# Mutating a minibinder against a peptidase A2 domain-containing protein

The target is a peptidase A2 domain-containing protein, or possibly one domain of it: MIEFDYRQERLRTGEIIFRPVAKVYLLRSGSEWIAEYFYIDSGADYTLIPYRMGRFLGLERKASEVKEIGGIGGVIGVRFAVAPMKIEKHQFGCTIAWAQIERVPFLLGRENVFGYFDITFQQRNRKTIFVWQRT

The starting binder has 83 residues: MTLKELAERFFREVMEKIGSGELPFPPGARFSSWSYDLIEDQEDGHLKVQLYLYYRDEEGDTYVATYDFDLETRTYRSLDFEQ

This is the structural model for those sequences.
């Protein structure tokens, strides 16, 4: 059973909020695991990373052509690639939507991930619980 | 000047600006190494040198902080940390 605390964040308005994040590892071409905190987002179909991260991970060589996806803020261009992902001890392949712009958050979406983990949001305790589902 | 020489200059300047507090860097993080990329930013069409600083937390996990230098406006920014 895996637990992640919500992260305290200060908005540009000065307001303090707490958001659910998970510590996620992505494999850089050249075999190095890079850690990052992702917002856990059941409203997102795919895991999203900003342009700089996809460049850094080496996704340019294997990513799809650019495709447009819609969201609350409008349409963004993404390229898709499957990359190894690890959460705690569990390693699996994940379809990454690699944004072609910089100013997007790191979002952990439903595809792959929510099929492998049952995720419980405990808002009062400011924590999430991931339970690995073997199949 | 080669791209590598330009990137090395940019690296030194970013490290100076981090030391002065002009650019953010995770507190308590341990710098490990760096790399760079040259990109054309699709948001403004400008050529930019992106600098990747590898750092480790207390648990030994490796993260990356990213900065860019806009070659047309000659400005620096952090891509990971909002002020």
């Amino acid at each position: 059973m895996i637990e992640f605390d919500y992260r305290q964040e200060r908005l540009r308005t000065g307001e303090i909020i707490f958001r659910p994040v998970a510590k996620v590892y992505l494999l850089r071409s050249g075999s190095e695991w890079i850690a990052e905190y992702f917002y856990i987002d059941s409203g997102a179909d795919y895991t999203l990373i900003p342009y700089r991260m996809g460049r850094f991970l080496g996704l340019e060589r294997k990513a799809s052509e650019v495709k447009e996806i819609g969201g609350i803020g409008g349409v963004i261009g993404v390229r898709f690639a499957v990359a190894p992902m690890k959460i705690e001890k569990h390693q699996f392949g994940c379809t990454i939507a690699w944004a072609q712009i910089e100013r997007v958050p790191f979002l952990l979406g439903r595809e792959n991930v929510f099929g492998y983990f049952d995720i419980t949001f405990q808002q009062r305790n400011r924590k999430t619980i991931f339970v690995w589902q073997r199949t | 000047m080669t791209l590598k020489e330009l990137a090395e200059r940019f690296f030194r300047e970013v490290m100076e600006k981090i030391g002065s507090g002009e650019l953010p860097f995770p507190p308590g993080a341990r710098f490990s190494s760096w790399s760079y990329d040259l990109i054309e930013d699709q948001e403004d069409g400008h050529l930019k040198v992106q600098l990747y600083l590898y750092y480790r937390d207390e648990e030994g996990d490796t993260y990356v902080a990213t900065y860019d230098f806009d070659l047309e406006t000659r400005t620096y920014r952090s891509l990971d940390f909002e002020q």

Every structure and every effect on binding described here is a computational prediction, not a measurement.

The first variant, E59D+Y63R, is predicted to improve binding. On the binder's third strand, Tyr63 hydrogen-bonds to target Lys23 and lies against Ala35, Glu36 and Tyr37. Arginine gives up the hydrogen bond but stays against Ala35 and Tyr37, and its positive tip forms a salt bridge with Glu36. In the nearby binder loop, Asp59 keeps the salt bridge that glutamate makes with target Lys23. This variant alone cannot divide the credit, and both mutations enter the parent sequence, the best design so far.

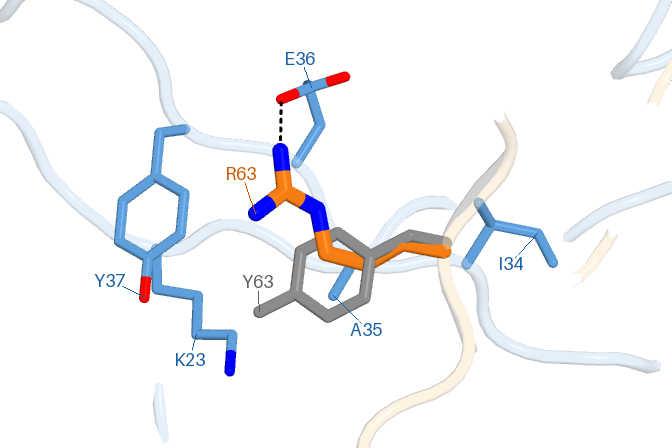
Y63R beside target Lys23, Ala35, Glu36 and Tyr37, with the old side chain gray, the new one orange and target residues blue. These views use one predicted model apiece and draw its polar contacts as dashes; some don't hold up in repeat predictions, and the text doesn't count them.

If I had to sum up the prediction for D61W, it would be much worse. Asp61, on the binder's third strand, forms a salt bridge with target Lys23 and a hydrogen bond with Tyr25. Bulky, uncharged tryptophan instead meets target Glu32 and Ile34, making backbone hydrogen bonds with Trp33 and Ala35. The binder shifts, its Asp59 loses target Lys23, and its Thr62 loses a backbone bond to target Ala35. New contacts elsewhere apparently do not compensate.

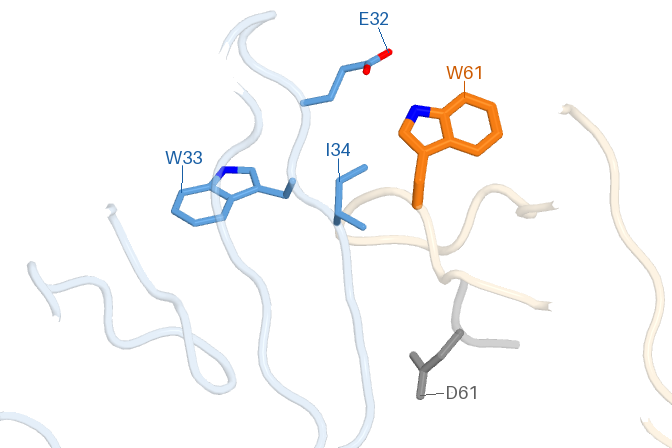
D61W near target Glu32, Trp33 and Ile34, with the old binder laid onto the new pose.

Introduced into the parent sequence, R63Y sharply lowers the predicted affinity. The restored tyrosine rests against target Ala35, Glu36 and Tyr37, but it cannot form the salt bridge. Because binder Asp59 stays in place, this variant isolates position 63 and suggests that pairing a positive charge with target Glu36 is worth much more than covering it with a ring.

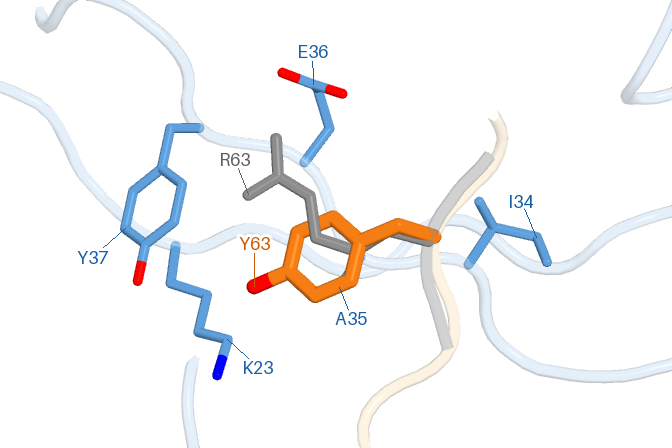
R63Y with target Lys23 and the stretch from Ile34 to Tyr37.

If R63I is tested, it is expected to come out far behind the parent sequence. Isoleucine has neither the reach nor the charge that lets binder Arg63 pair with target Glu36. The variant cannot be placed reliably on the target, so its contacts are unknown, but the result fits a need for that salt bridge. Arg63 stays.

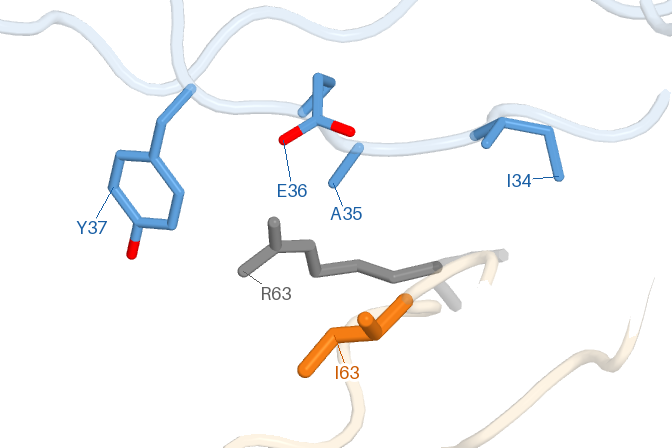
R63I laid onto the parent's pose, beside target Ile34, Ala35, Glu36 and Tyr37.

Applied to this binder, Q50E is predicted to be detrimental. Gln50, on the second strand, leans on target Arg52 and hydrogen-bonds to Glu102. Glutamate loses that bond and only grazes target Arg52 and Arg55, plausibly because a hydrogen-bond donor has become a negative charge facing another. Binder Ile39 also loses target Tyr51, and new hydrogen bonds from binder Gln42 and Arg63 do not rescue the variant.

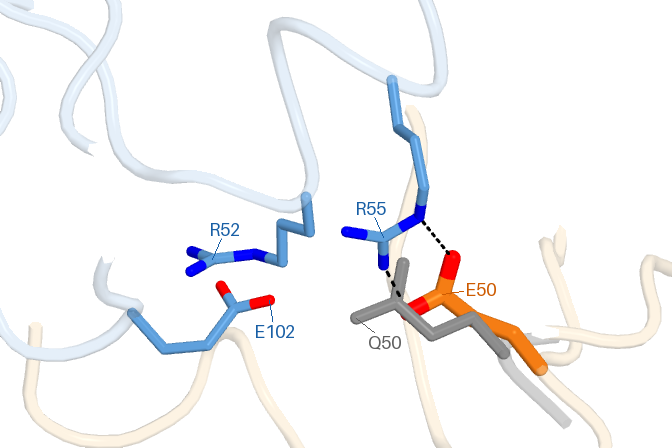
Q50E among target Arg52, Arg55 and Glu102.

With D61Q, computed target engagement is greatly reduced relative to the parent sequence. No dependable bound arrangement emerges. Glutamine can still form hydrogen bonds, but it lacks the charge that binder Asp61 offers target Lys23. Both neutral replacements fare badly here, which suggests that a short acid suits the spot beside target Lys23 and Tyr25.

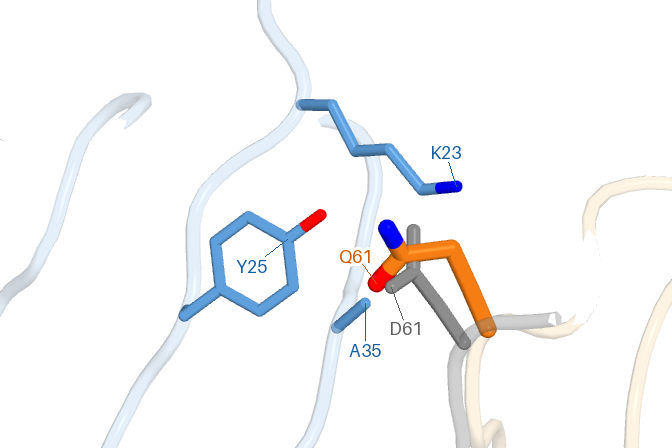
D61Q laid onto the parent's pose, near target Lys23, Tyr25 and Ala35.

As for D57W+L79W, predicted binding suffers badly. In the parent, Asp57 on the second strand forms a salt bridge with target Lys23. Binder Leu79, in a loop, touches target Arg52 and Glu102 and hydrogen-bonds to Arg52 through its backbone. With two tryptophans, the binder's position becomes uncertain. Lost charge or added bulk could be responsible, and neither mutation can be blamed alone.

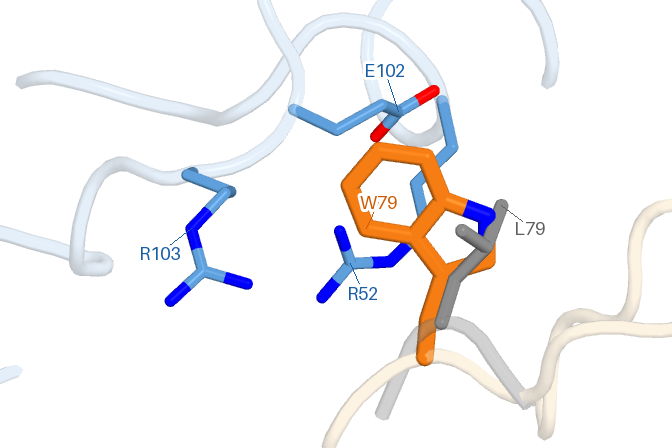
L79W laid onto the parent's pose, beside target Arg52, Glu102 and Arg103.

In short, the prediction for T62R is far worse. Binder Thr62 sits against target Ile34 and joins the third strand to the target through a backbone hydrogen bond with Ala35. The variant yields no trustworthy complex to inspect. Arginine could make the same backbone bond in principle, so the trouble may be a long, charged side chain replacing a compact one that favors strands.

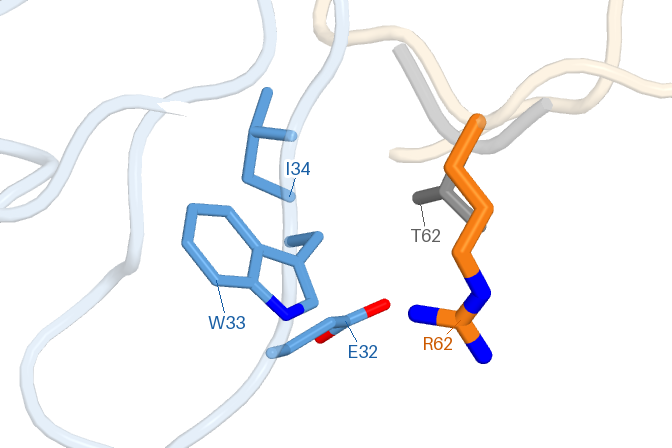
T62R laid onto the parent's pose, near target Glu32, Trp33 and Ile34.

Introducing S32K gives an improved predicted affinity. Ser32, on the binder's first strand, has no lasting contact with the target, whereas the longer lysine reaches target Glu32 and forms a salt bridge. Binder Tyr54 also gains contact with target Ile34, and binder Asp61 with target Ala35. The added charge pair is the likeliest explanation, and S32K joins the parent sequence.

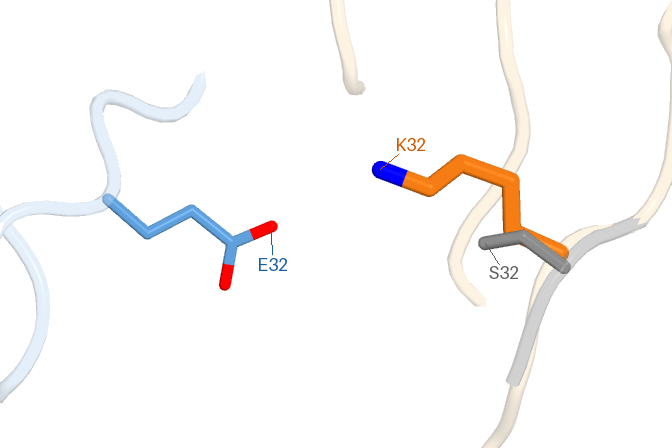
Binder mutation S32K beside target Glu32.

E43D is expected to come out level with this new parent. Either acid in this binder loop rests against target Ile101, so shortening the side chain by one carbon seems to matter little. Binder Tyr54 loses its contact with target Ile34 at no evident cost. The parent keeps Glu43.

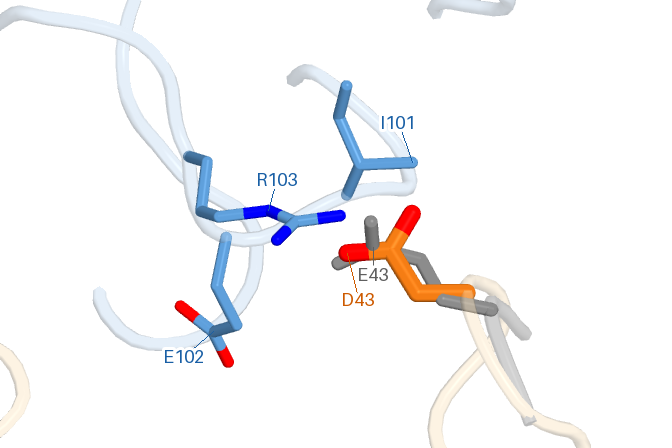
E43D next to target Ile101, Glu102 and Arg103.

Y52V is predicted to be neutral for binding. On the binder's second strand, valine touches target Phe56 as tyrosine does, suggesting that this contact does not require a ring. Binder Val64 gains target Ile34, while binder Ile39 loses target Tyr51 and Arg55, and binder Gln50 loses its hydrogen bond to target Glu102. That bond alone therefore may not explain the Q50E result. Tyr52 stays.

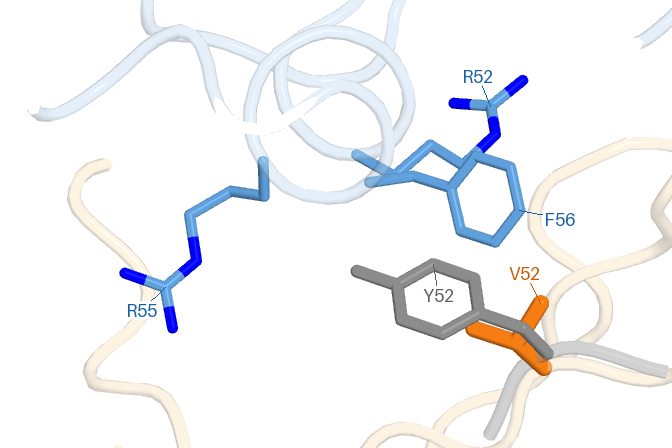
Y52V with target Arg52, Arg55 and Phe56.

Modelled target engagement is reduced by V64P. Val64, on the binder's third strand, sits against Phe56 in the target's helix, while proline touches target Ile34 instead. Proline also lacks a backbone NH and fits poorly in most strands, so both lost packing and backbone strain may contribute. Binder Tyr54 gains some packing against target Arg28, but the parent keeps its valine.

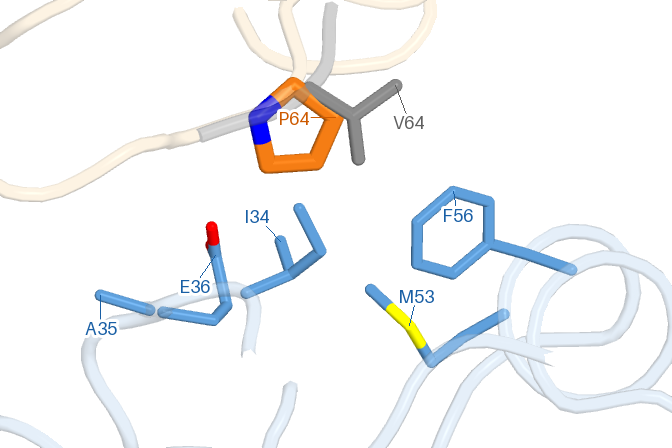
V64P among target Ile34, Ala35, Glu36, Met53 and Phe56.

With Y54V, predicted binding improves. Tyr54, on the binder's second strand, hydrogen-bonds to target Arg28 and touches Ile34 and Phe56. Valine keeps only Phe56. Meanwhile, binder Val64 gains target Met53, and binder Asp80 comes close to the like-charged target Glu36. These contacts do not readily explain the gain, though a small, strand-favoring residue may let the hydrophobic surfaces settle together. Y54V is carried forward.

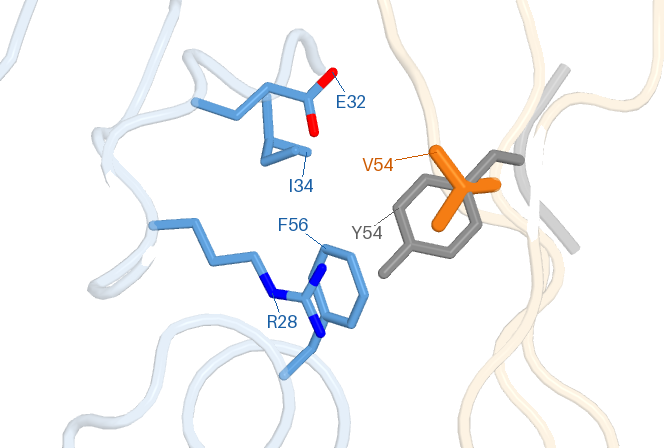
Y54V near target Arg28, Glu32, Ile34 and Phe56.

My one word for the predicted effect of Q42A+D59E would be neutral. Both positions lie in binder loops. Residue 42 only brushes target Gln100, as either glutamine or alanine. Glu59 keeps the salt bridge to target Lys23 and adds a hydrogen bond to Tyr37, with no net benefit for the pair. Either acid appears workable at 59, and neither mutation is kept.

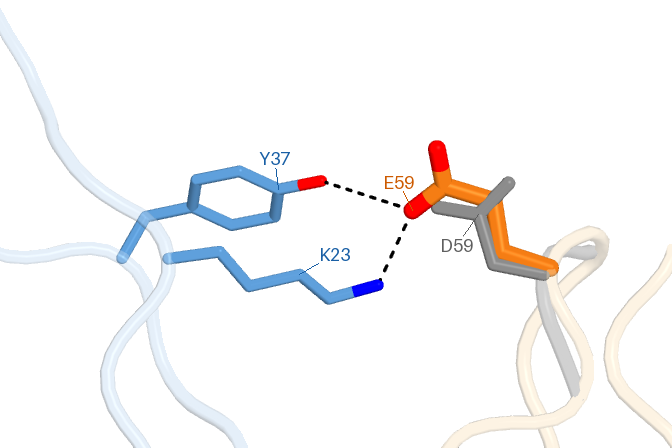
D59E beside target Lys23 and Tyr37.

Introduced into the binder, S35D leaves the computed affinity about the same. Ser35, on the first strand, already hydrogen-bonds to target Arg28, and aspartate turns that contact into a salt bridge. The extra attraction may be offset by the cost of drawing a charged group away from water. The parent retains serine.

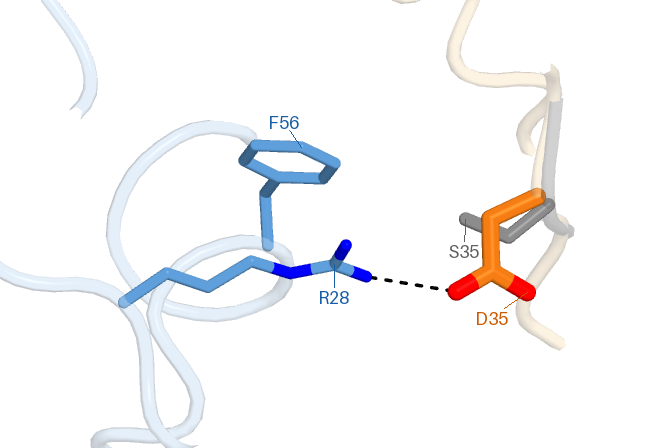
S35D with target Arg28 and Phe56.

If L79Q is tested, it is expected to finish even with the parent sequence. This binder loop residue hydrogen-bonds to target Arg52 through its backbone, which glutamine does as well as leucine. Glutamine also lies against target Arg52 and Glu102, and binder Gln50 picks up contact with that arginine. A strictly hydrophobic side chain seems unnecessary, but with no gain, Leu79 stays.

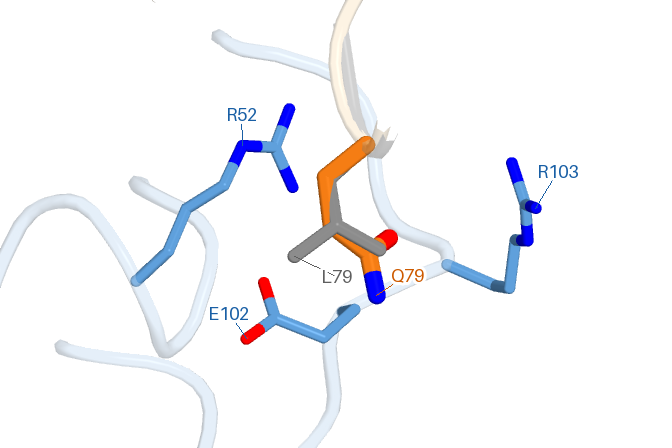
L79Q near target Arg52, Glu102 and Arg103.

Applied together, D37A+Q42F are predicted to be neutral. Alanine on the binder's first strand gives up a salt bridge with target Arg55 and scarcely reaches it. Phenylalanine turns a glancing contact with target Gln100 into fuller packing, and binder Gln50 gains target Arg52. A loss and a gain may cancel, or both may be small. The parent is unchanged.

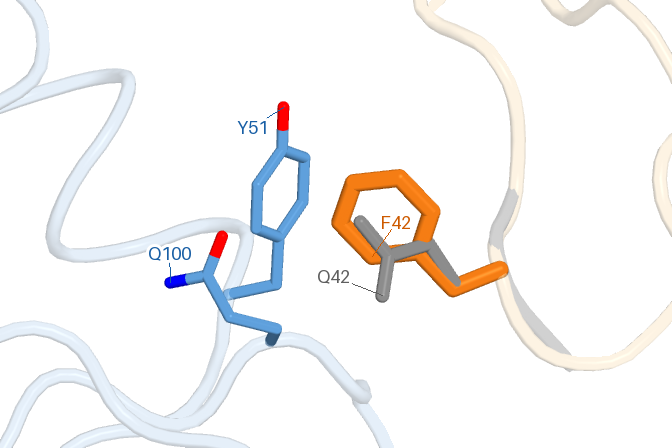
Q42F beside target Tyr51 and Gln100.

With K32R+Y52K, modelled target engagement falls far below that of the parent sequence. The contacts do not show why: binder Arg32 still pairs with target Glu32, binder Lys52 still touches target Phe56, and binder Glu43 gains target Arg103. Lysine may be unwelcome beside a helix carrying target Arg52 and Arg55, where neutral valine is tolerated, but neither mutation is tried alone.

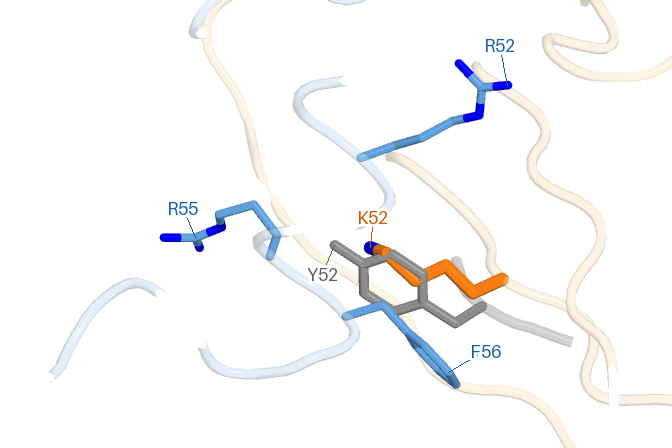
Y52K among target Arg52, Arg55 and Phe56.

The best design overall carries S32K+Y54V+E59D+Y63R and is predicted to bind far better than the start, with a confidently modelled interface: MTLKELAERFFREVMEKIGSGELPFPPGARFKSWSYDLIEDQEDGHLKVQLYLVYRDEDGDTRVATYDFDLETRTYRSLDFEQ

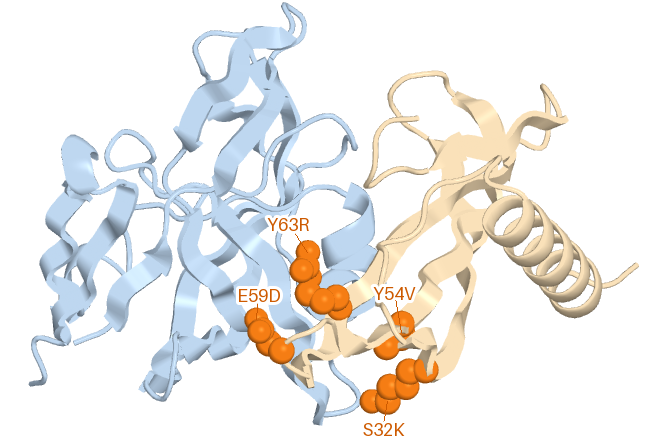
The whole final complex, with the target pale blue, the binder pale orange and side chains that differ from the start as orange spheres.

For this target, the predictions favor a binder strand that pairs with the backbone of target Ala35, surrounded by matching charges. That means a compact threonine at binder position 62, arginine at 63 for target Glu36, and lysine at 32 for target Glu32. Acids at binder positions 57, 59 and 61 gather around target Lys23, with the clearest evidence for Asp61.

Against the target's helix, the predictions favor uncharged packing. Binder Val54, Val64 and either tyrosine or valine at 52 cover the patch formed by target Phe56 and Met53. Nearby, glutamine at binder position 50 suits target Glu102 better than an acid does, while binder Asp37 and Asp80 pair with target Arg55 and Arg52, although neither bridge is tested alone. Binder positions 35, 43 and 79 tolerate the modest changes tried.

The changes to avoid, by these predictions, are removing the charge at binder position 61 or 63, an acid at 50, arginine at 62 and proline at 64. Tryptophans at 57 and 79 and lysine at 52 also deserve caution, though that evidence comes only from paired mutations.